Interviewer: What is the target?

Designer: Dihydroneopterin aldolase from Verrucomicrobium, an enzyme of folate synthesis. The binder is a nanobody. Every structure and binding effect here is a computational prediction, with no experimental measurement behind it.

Interviewer: The target sequence is: MIMIHPDQIQIVGLDLPVRIGVPEEERENWQVLSADITMEMARGFDTMTDELSCTLDYSVAANQARDLAAGRPRLLLETLAAELVAYFLEDDRVDCVEVTLRKRILPGTNHVAVKMRRSKRVA

The starting nanobody, numbered sequentially along its chain, is: QVQLQESGGGLVQAGGSLRLSCAASGTTSGIFVMGWYRQAPGKEREFVATITKSGSIDYADSVKGRFTISRDNAKNTVYLQMNSLKPEDTAVYYCAVLVELGGFIFYWGQGTQVTVSS

Computed backbone of the complex, before any changes:
């Protein structure tokens, strides 16, 4: 079986202001995560006209991700990743979403990360 | 250089109300988050409330139902309406903003004293 690899829109290295962490003190302070958001598009780029209305506006998507992430505190990166994936999967133009969230821990590591990928159901 | 000017603090009796204001100046970039923190004598600074530019709001549990945050994006101003004030609300209240300037930078105001007497 040959898998078709859909065309993708990617937002890479998005600064994502959050209040997140299991300790309450950590959630009271703002942190900036780095996020990658990959969206597999239902429609191939070669089938579009050169019009913004034919595609997902990635600057709008980046702002939506920032607003969702900043809107409330969370304990777990996994929770935020799941909410972001679900949010972007609601767009009819998007068939699959993959989110990576990276959190700076302390000197001595680059970060810890969570990654989540979900597709719409194949009927 | 972002500058923050708080106003509206003062002395009030328990059960009373105050409205804090904070005007931000010195940026052409939109202010992503505006909010309030407070520091009581002998305590660490604690979160009170935030509001994003899209209007998402969060409150500390200790102030829910008594405090209301709002913002005027045209004036780059955030407000904190504080009702049913209690002596434990006595603190210096700090305005804080999160601004995107090549990265996210957090700015603090100088603070305004709120004193709630019995």
């Amino acid at each position: 079986m040959i898998m078709i690899h859909p065309d993708q829109i990617q937002i890479v290295g998005l600064d994502l202001p959050v209040r997140i962490g299991v300790p309450e003190e950590e959630r009271e302070n703002w942190q900036v995560l780095s996020a990658d958001i990959t969206m597999e598009m239902a429609r191939g780029f070669d089938t579009m006209t050169d019009e913004l209305s034919c595609t997902l506006d990635y600057s709008v998507a980046a702002n939506q991700a920032r607003d969702l992430a900043a809107g409330r505190p969370r304990l777990l990166l996994e929770t935020l990743a799941a909410e972001l994936v679900a949010y972007f999967l609601e767009d009819d133009r998007v068939d699959c979403v993959e989110v990576t969230l990276r959190k700076r821990i302390l000197p001595g590591t680059n970060h810890v990360a969570v990654k989540m990928r979900r597709s719409k159901r194949v009927a | 250089q972002v500058q923050l000017q708080e106003s509206g603090g003062g002395l009030v009796q328990a059960g009373g109300s105050l409205r804090l204001s904070c005007a931000a100046s010195g940026t052409t970039s939109g202010i992503f988050v505006m909010g309030w923190y407070r520091q009581a004598p002998g305590k660490e600074r604690e979160f009170v409330a935030t509001i994003t530019k899209s209007g998402s709001i969060d409150y500390a549990d200790s102030v829910k139902g008594r405090f209301t945050i709002s913002r005027d994006n045209a004036k780059n101003t955030v407000y904190l309406q504080m009702n049913s004030l209690k002596p434990e609300d006595t603190a210096v209240y700090y305005c804080a903003v999160l601004v995107e300037l090549g990265g996210f930078i957090f700015y603090w105001g100088q603070g305004t004293q709120v004193t709630v007497s019995s």

Where is the site?

Designer: It spans a helical stretch including target R66, D67 and A70, strand residues D15, P17 and V32, and loop residues including R19 and W30.

Interviewer: Take binder swaps F32→Y + L98→Y + F104→L. I claim they improve on the start. Agree?

Designer: Disagree; predicted binding is far worse. F32 in CDR1 lies against target P17, R66 and A70. In CDR3, L98 meets target P17 and W30, and F104 meets D15, P17 and R66. The variant has no reliable pose, so I can only suspect that reshaping three neighbours of P17 spoils the fit.

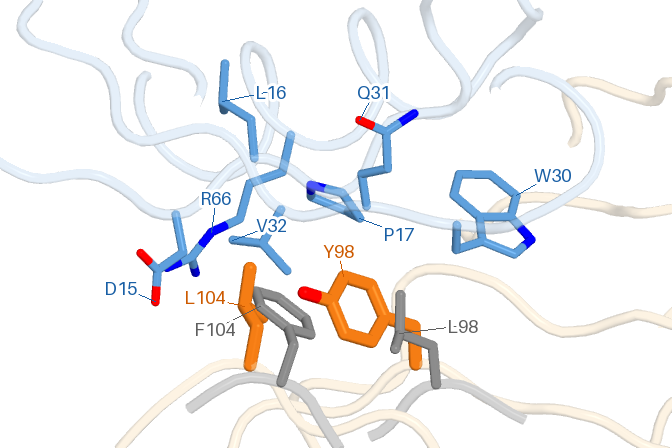
F104→L and L98→Y near target P17, W30 and R66, with old side chains gray, new ones orange and target residues blue. Throughout, dashed lines are the polar contacts of just the one model drawn; some don't hold up in repeat predictions, and the text doesn't count them.

Interviewer: Characterise the outcome of F32→H + T50→E + D58→Y.

Designer: Greatly impaired binding is predicted. In CDR2, T50 rests on target W30 and D58 forms a salt bridge with target R19. Tyrosine cannot supply that charge, and the other two positions become more polar. With no dependable pose, the blame stays shared.

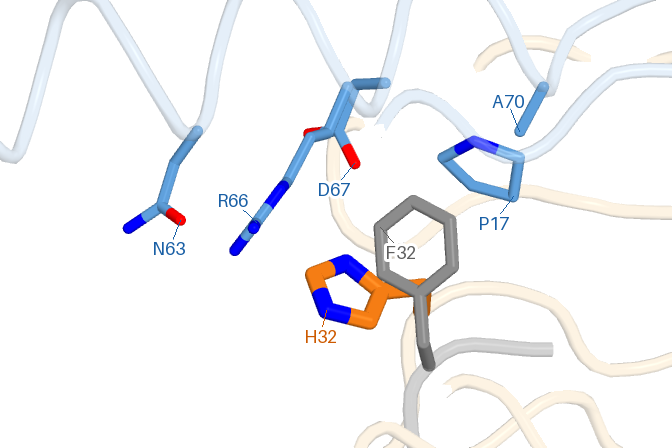
F32→H beside target P17, R66 and A70.

Interviewer: With E100→D + F104→N, is binding tightened or loosened?

Designer: Much loosened, by the look of the prediction. CDR3's E100 pairs with target R66. Aspartate keeps the charge but shortens the reach, while asparagine gives up F104's hydrophobic ring. Either could matter, but the new placement is uncertain.

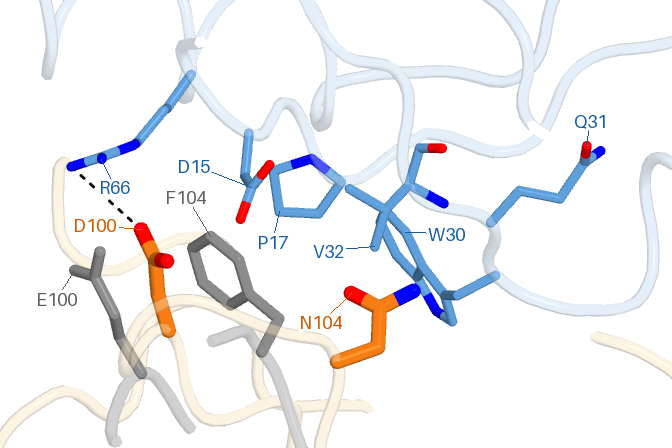
F104→N and E100→D near target D15, P17 and R66.

Interviewer: How is binding affected by F32→Y + F104→I?

Designer: Very negatively, in the model. Both phenylalanines touch target P17 and R66; one gains a hydroxyl and the other becomes a smaller, branched side chain. No convincing pose emerges to separate their effects.

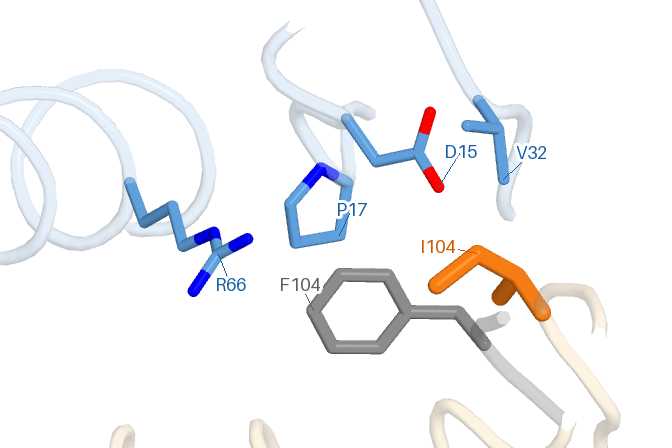
F104→I near target D15, P17 and R66.

Interviewer: Would F32→Y + I57→V be preferred over the start?

Designer: No, the start is predicted to bind better. Y32 keeps target R66 but loses P17 and A70, and binder T50 comes off target W30. CDR2 position 57 only grazes target G71 either way, so I suspect the hydroxyl suits this largely nonpolar spot poorly.

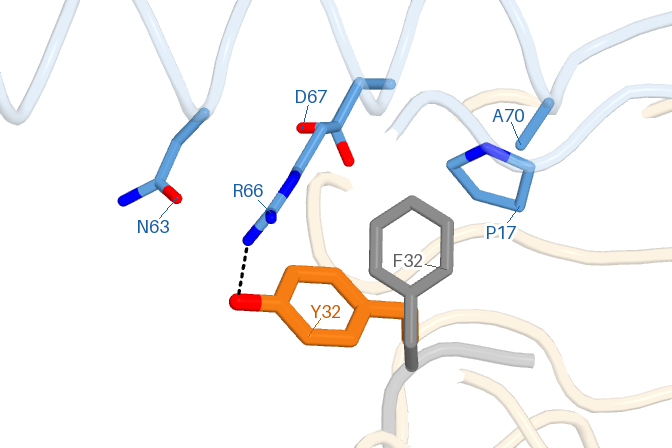
F32→Y near target P17, R66 and A70.

Interviewer: Next claim: F32→N + F106→Q makes a better binder. Agree?

Designer: Disagree; it is expected to bind worse. N32 merely brushes target P17 and A70. In CDR3, F106 lies against target W30, which Q106 hardly reaches. Small polar amides probably cannot replace that hydrophobic packing.

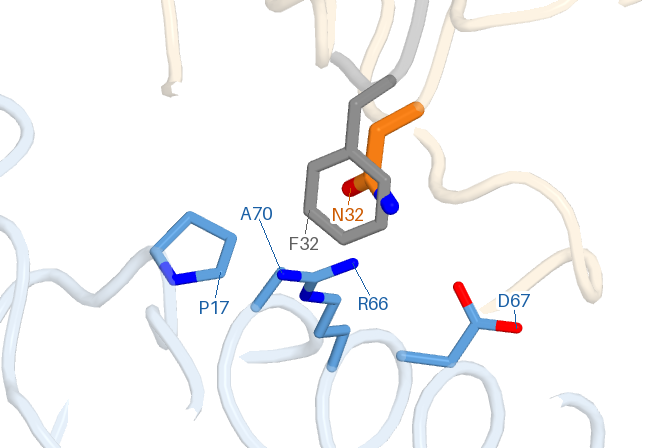
F32→N near target P17, R66 and A70.

Interviewer: What is your verdict on T50→A + S54→G?

Designer: Improved predicted binding, so this becomes the current lead. Both CDR2 swaps reduce direct contact: A50 scarcely meets target W30, and G54 loses serine's hydrogen bond to target D67. Framework F47 gains a backbone hydrogen bond to target E28. Glycine may let the loop settle differently, but the contacts don't clearly explain the gain.

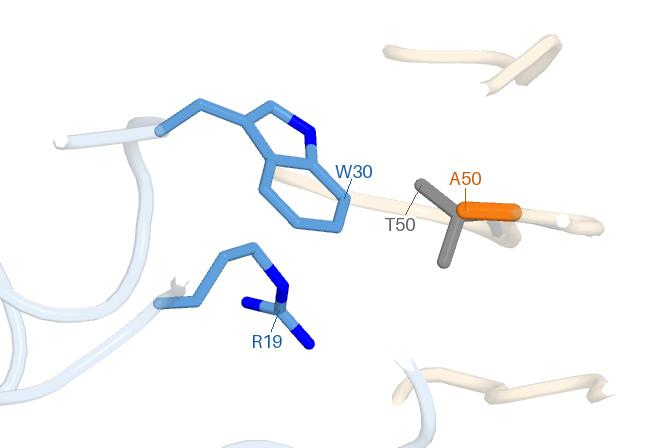
T50→A near target R19 and W30.

Interviewer: Does V33→S + D58→W tighten or loosen binding?

Designer: It loosens it greatly against the current lead, the model suggests, and leaves no trustworthy pose. CDR1's V33 sits against target W30, and D58 pairs with target R19 while touching R72. Losing a hydrophobic contact and putting bulk in place of a salt bridge could both hurt.

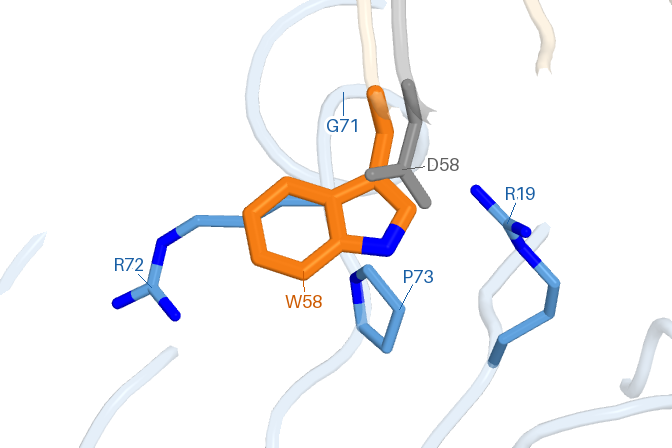
D58→W near target R19, R72 and P73.

Interviewer: How does binding respond to S56→R + F104→W + F106→L?

Designer: Positively, as computed, and all three carry forward. In CDR2, S56 only skims target D67 and G71, whereas R56 lies along D67, L68 and G71, bringing positive charge near the aspartate. W104 keeps phenylalanine's contacts with target D15, P17, V32 and R66, and L106 keeps W30. Arginine's reach is a plausible explanation, though it isn't isolated.

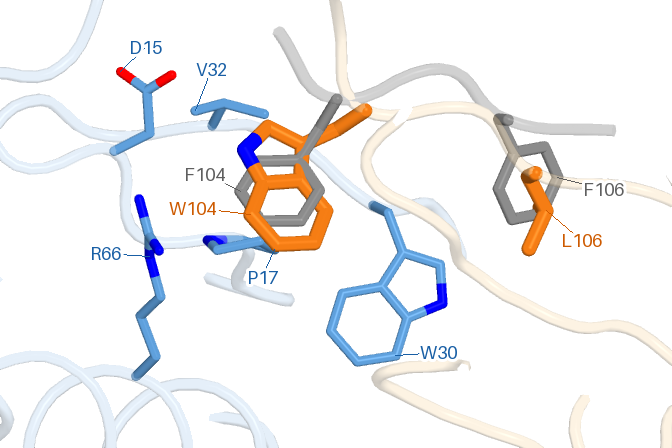
F104→W and F106→L near target P17, W30, V32 and R66.

Interviewer: Would you prefer R56→Y + L106→Y to the current lead?

Designer: No, the current lead is predicted to bind far better. Y56 still meets target D67, L68 and G71, and Y106 still meets W30, so the contacts don't explain it. Losing the positive charge near D67 may contribute.

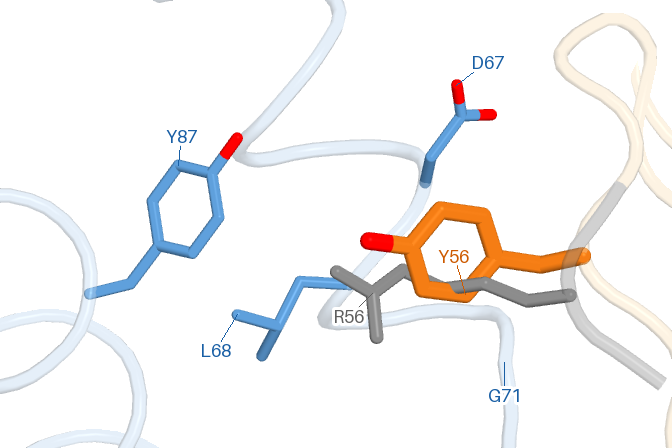
R56→Y beside target D67, L68 and G71.

Interviewer: Suppose I say F32→W + L98→T beats the current lead.

Designer: I disagree; modelled binding is far worse. W32 keeps target R66 and D67 and reaches N63, but leaves P17 and A70. T98 holds target W30 yet also loses P17. Uncovering that proline from two sides looks costly.

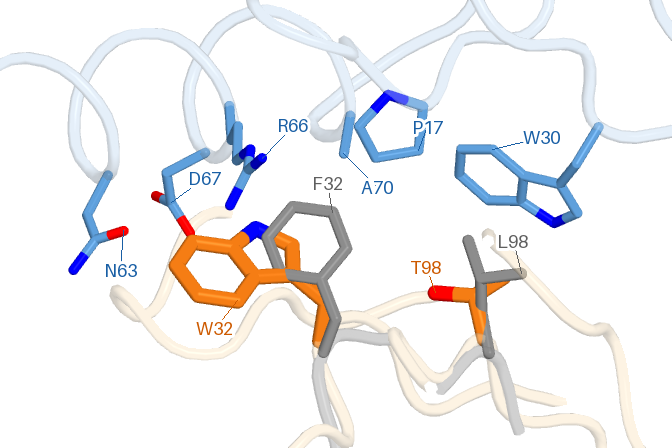
F32→W and L98→T near target P17, W30, N63 and R66.

Interviewer: Characterise R56→Y + L98→K + W104→Y.

Designer: Severely impaired binding is predicted, with no credible pose. The swaps remove the charge beside target D67, put a charge where leucine covers P17 and W30, and shrink the ring at 104. Any could contribute.

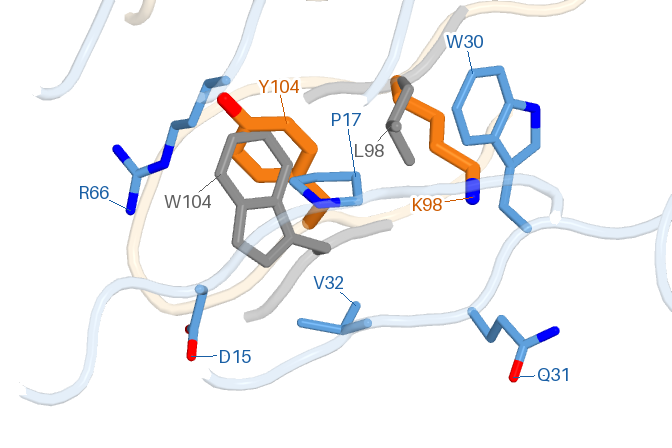
W104→Y and L98→K, laid onto the earlier design's pose, near target P17, W30 and R66.

Interviewer: With F32→L + A50→T, tighter or looser?

Designer: Tighter, by the look of the model, giving a new current lead. L32 retains target P17, R66 and A70, though not D67, so a ring seems unnecessary there. Restored T50 just grazes target R19, where alanine has no steady contact. Binder T52 gains packing against target D67, while F47 loses R19 and W104 loses D15. The credit can't be divided.

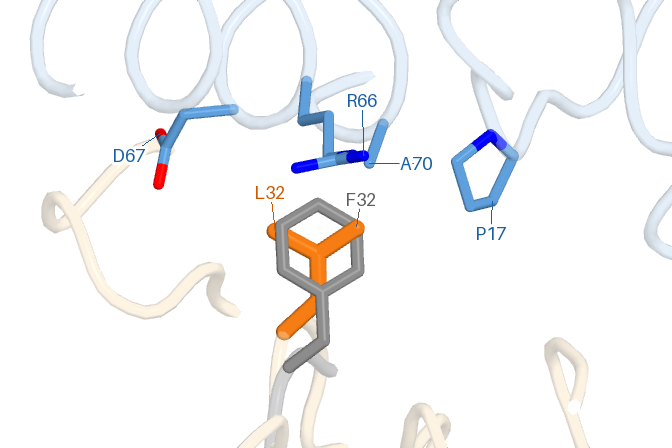
F32→L near target P17, R66 and A70.

Interviewer: What do L32→D + T52→R + L106→A do to binding?

Designer: They are predicted to harm it greatly, and the pose is unresolved. CDR2's T52 hydrogen-bonds to target D67 and nestles against A70, where arginine may be too large. Aspartate puts charge by target P17, and alanine probably falls short of W30.

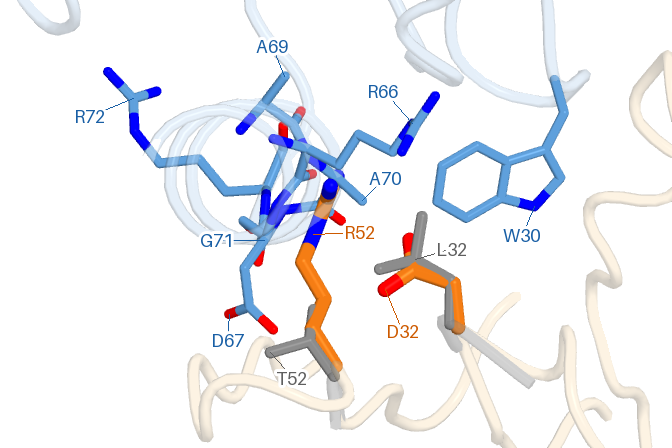
T52→R and L32→D, laid onto the earlier design's pose, near target R66, D67 and A70.

Interviewer: Would R56→I + I57→T + W104→Y be preferred?

Designer: No, the current lead has better predicted binding. There, R56 forms a salt bridge with target D67; isoleucine loses that and the L68 contact. Y104 keeps target P17 but drops V32 and R66, while position 57 still only brushes G71. Binder T52's packing on D67 and D58's bridge to R19 also go, suggesting a wider loosening.

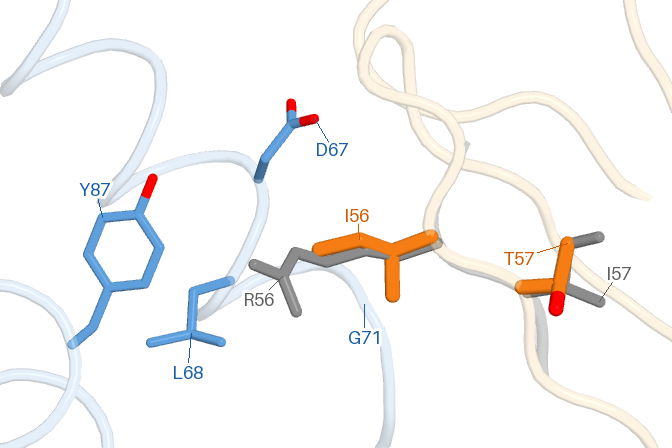
R56→I and I57→T near target D67, L68 and G71.

Interviewer: Which design is best overall?

Designer: The one carrying F32→L + S54→G + S56→R + F104→W + F106→L, with position 50 back to threonine. It is predicted to bind far better than the start, with a confidently modelled interface.

Its sequence is: QVQLQESGGGLVQAGGSLRLSCAASGTTSGILVMGWYRQAPGKEREFVATITKGGRIDYADSVKGRFTISRDNAKNTVYLQMNSLKPEDTAVYYCAVLVELGGWILYWGQGTQVTVSS

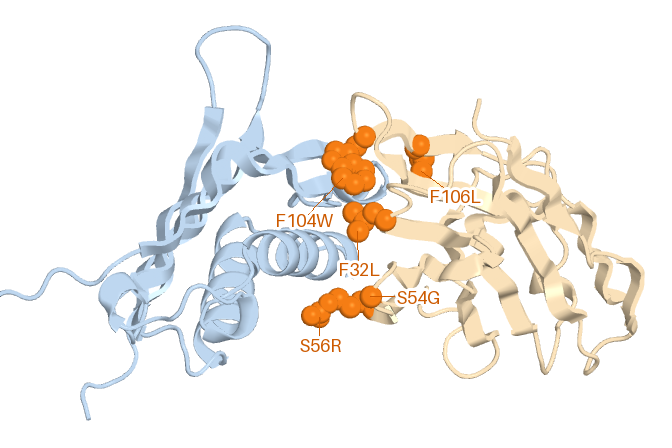
The whole final complex, with the target pale blue, the binder pale orange and side chains that differ from the start as orange spheres.

Interviewer: What does this target want from a binder?

Designer: The predictions favor hydrophobic cover for target P17 and W30: binder L32, L98 and a large aromatic at 104 around the proline, and V33, L98 and L106 against the tryptophan. At target D67 they favor hydrogen bonds from binder T52 and the G54 backbone, plus R56's positive charge. Binder D58 supplies the negative charge for target R19.

They disfavor polar replacements in the hydrophobic patch, tyrosine or tryptophan at 32, smaller side chains than phenylalanine at 104, and giving up either of those salt bridges. Since the swaps come in groups, these patterns are firmer than any verdict on a single residue.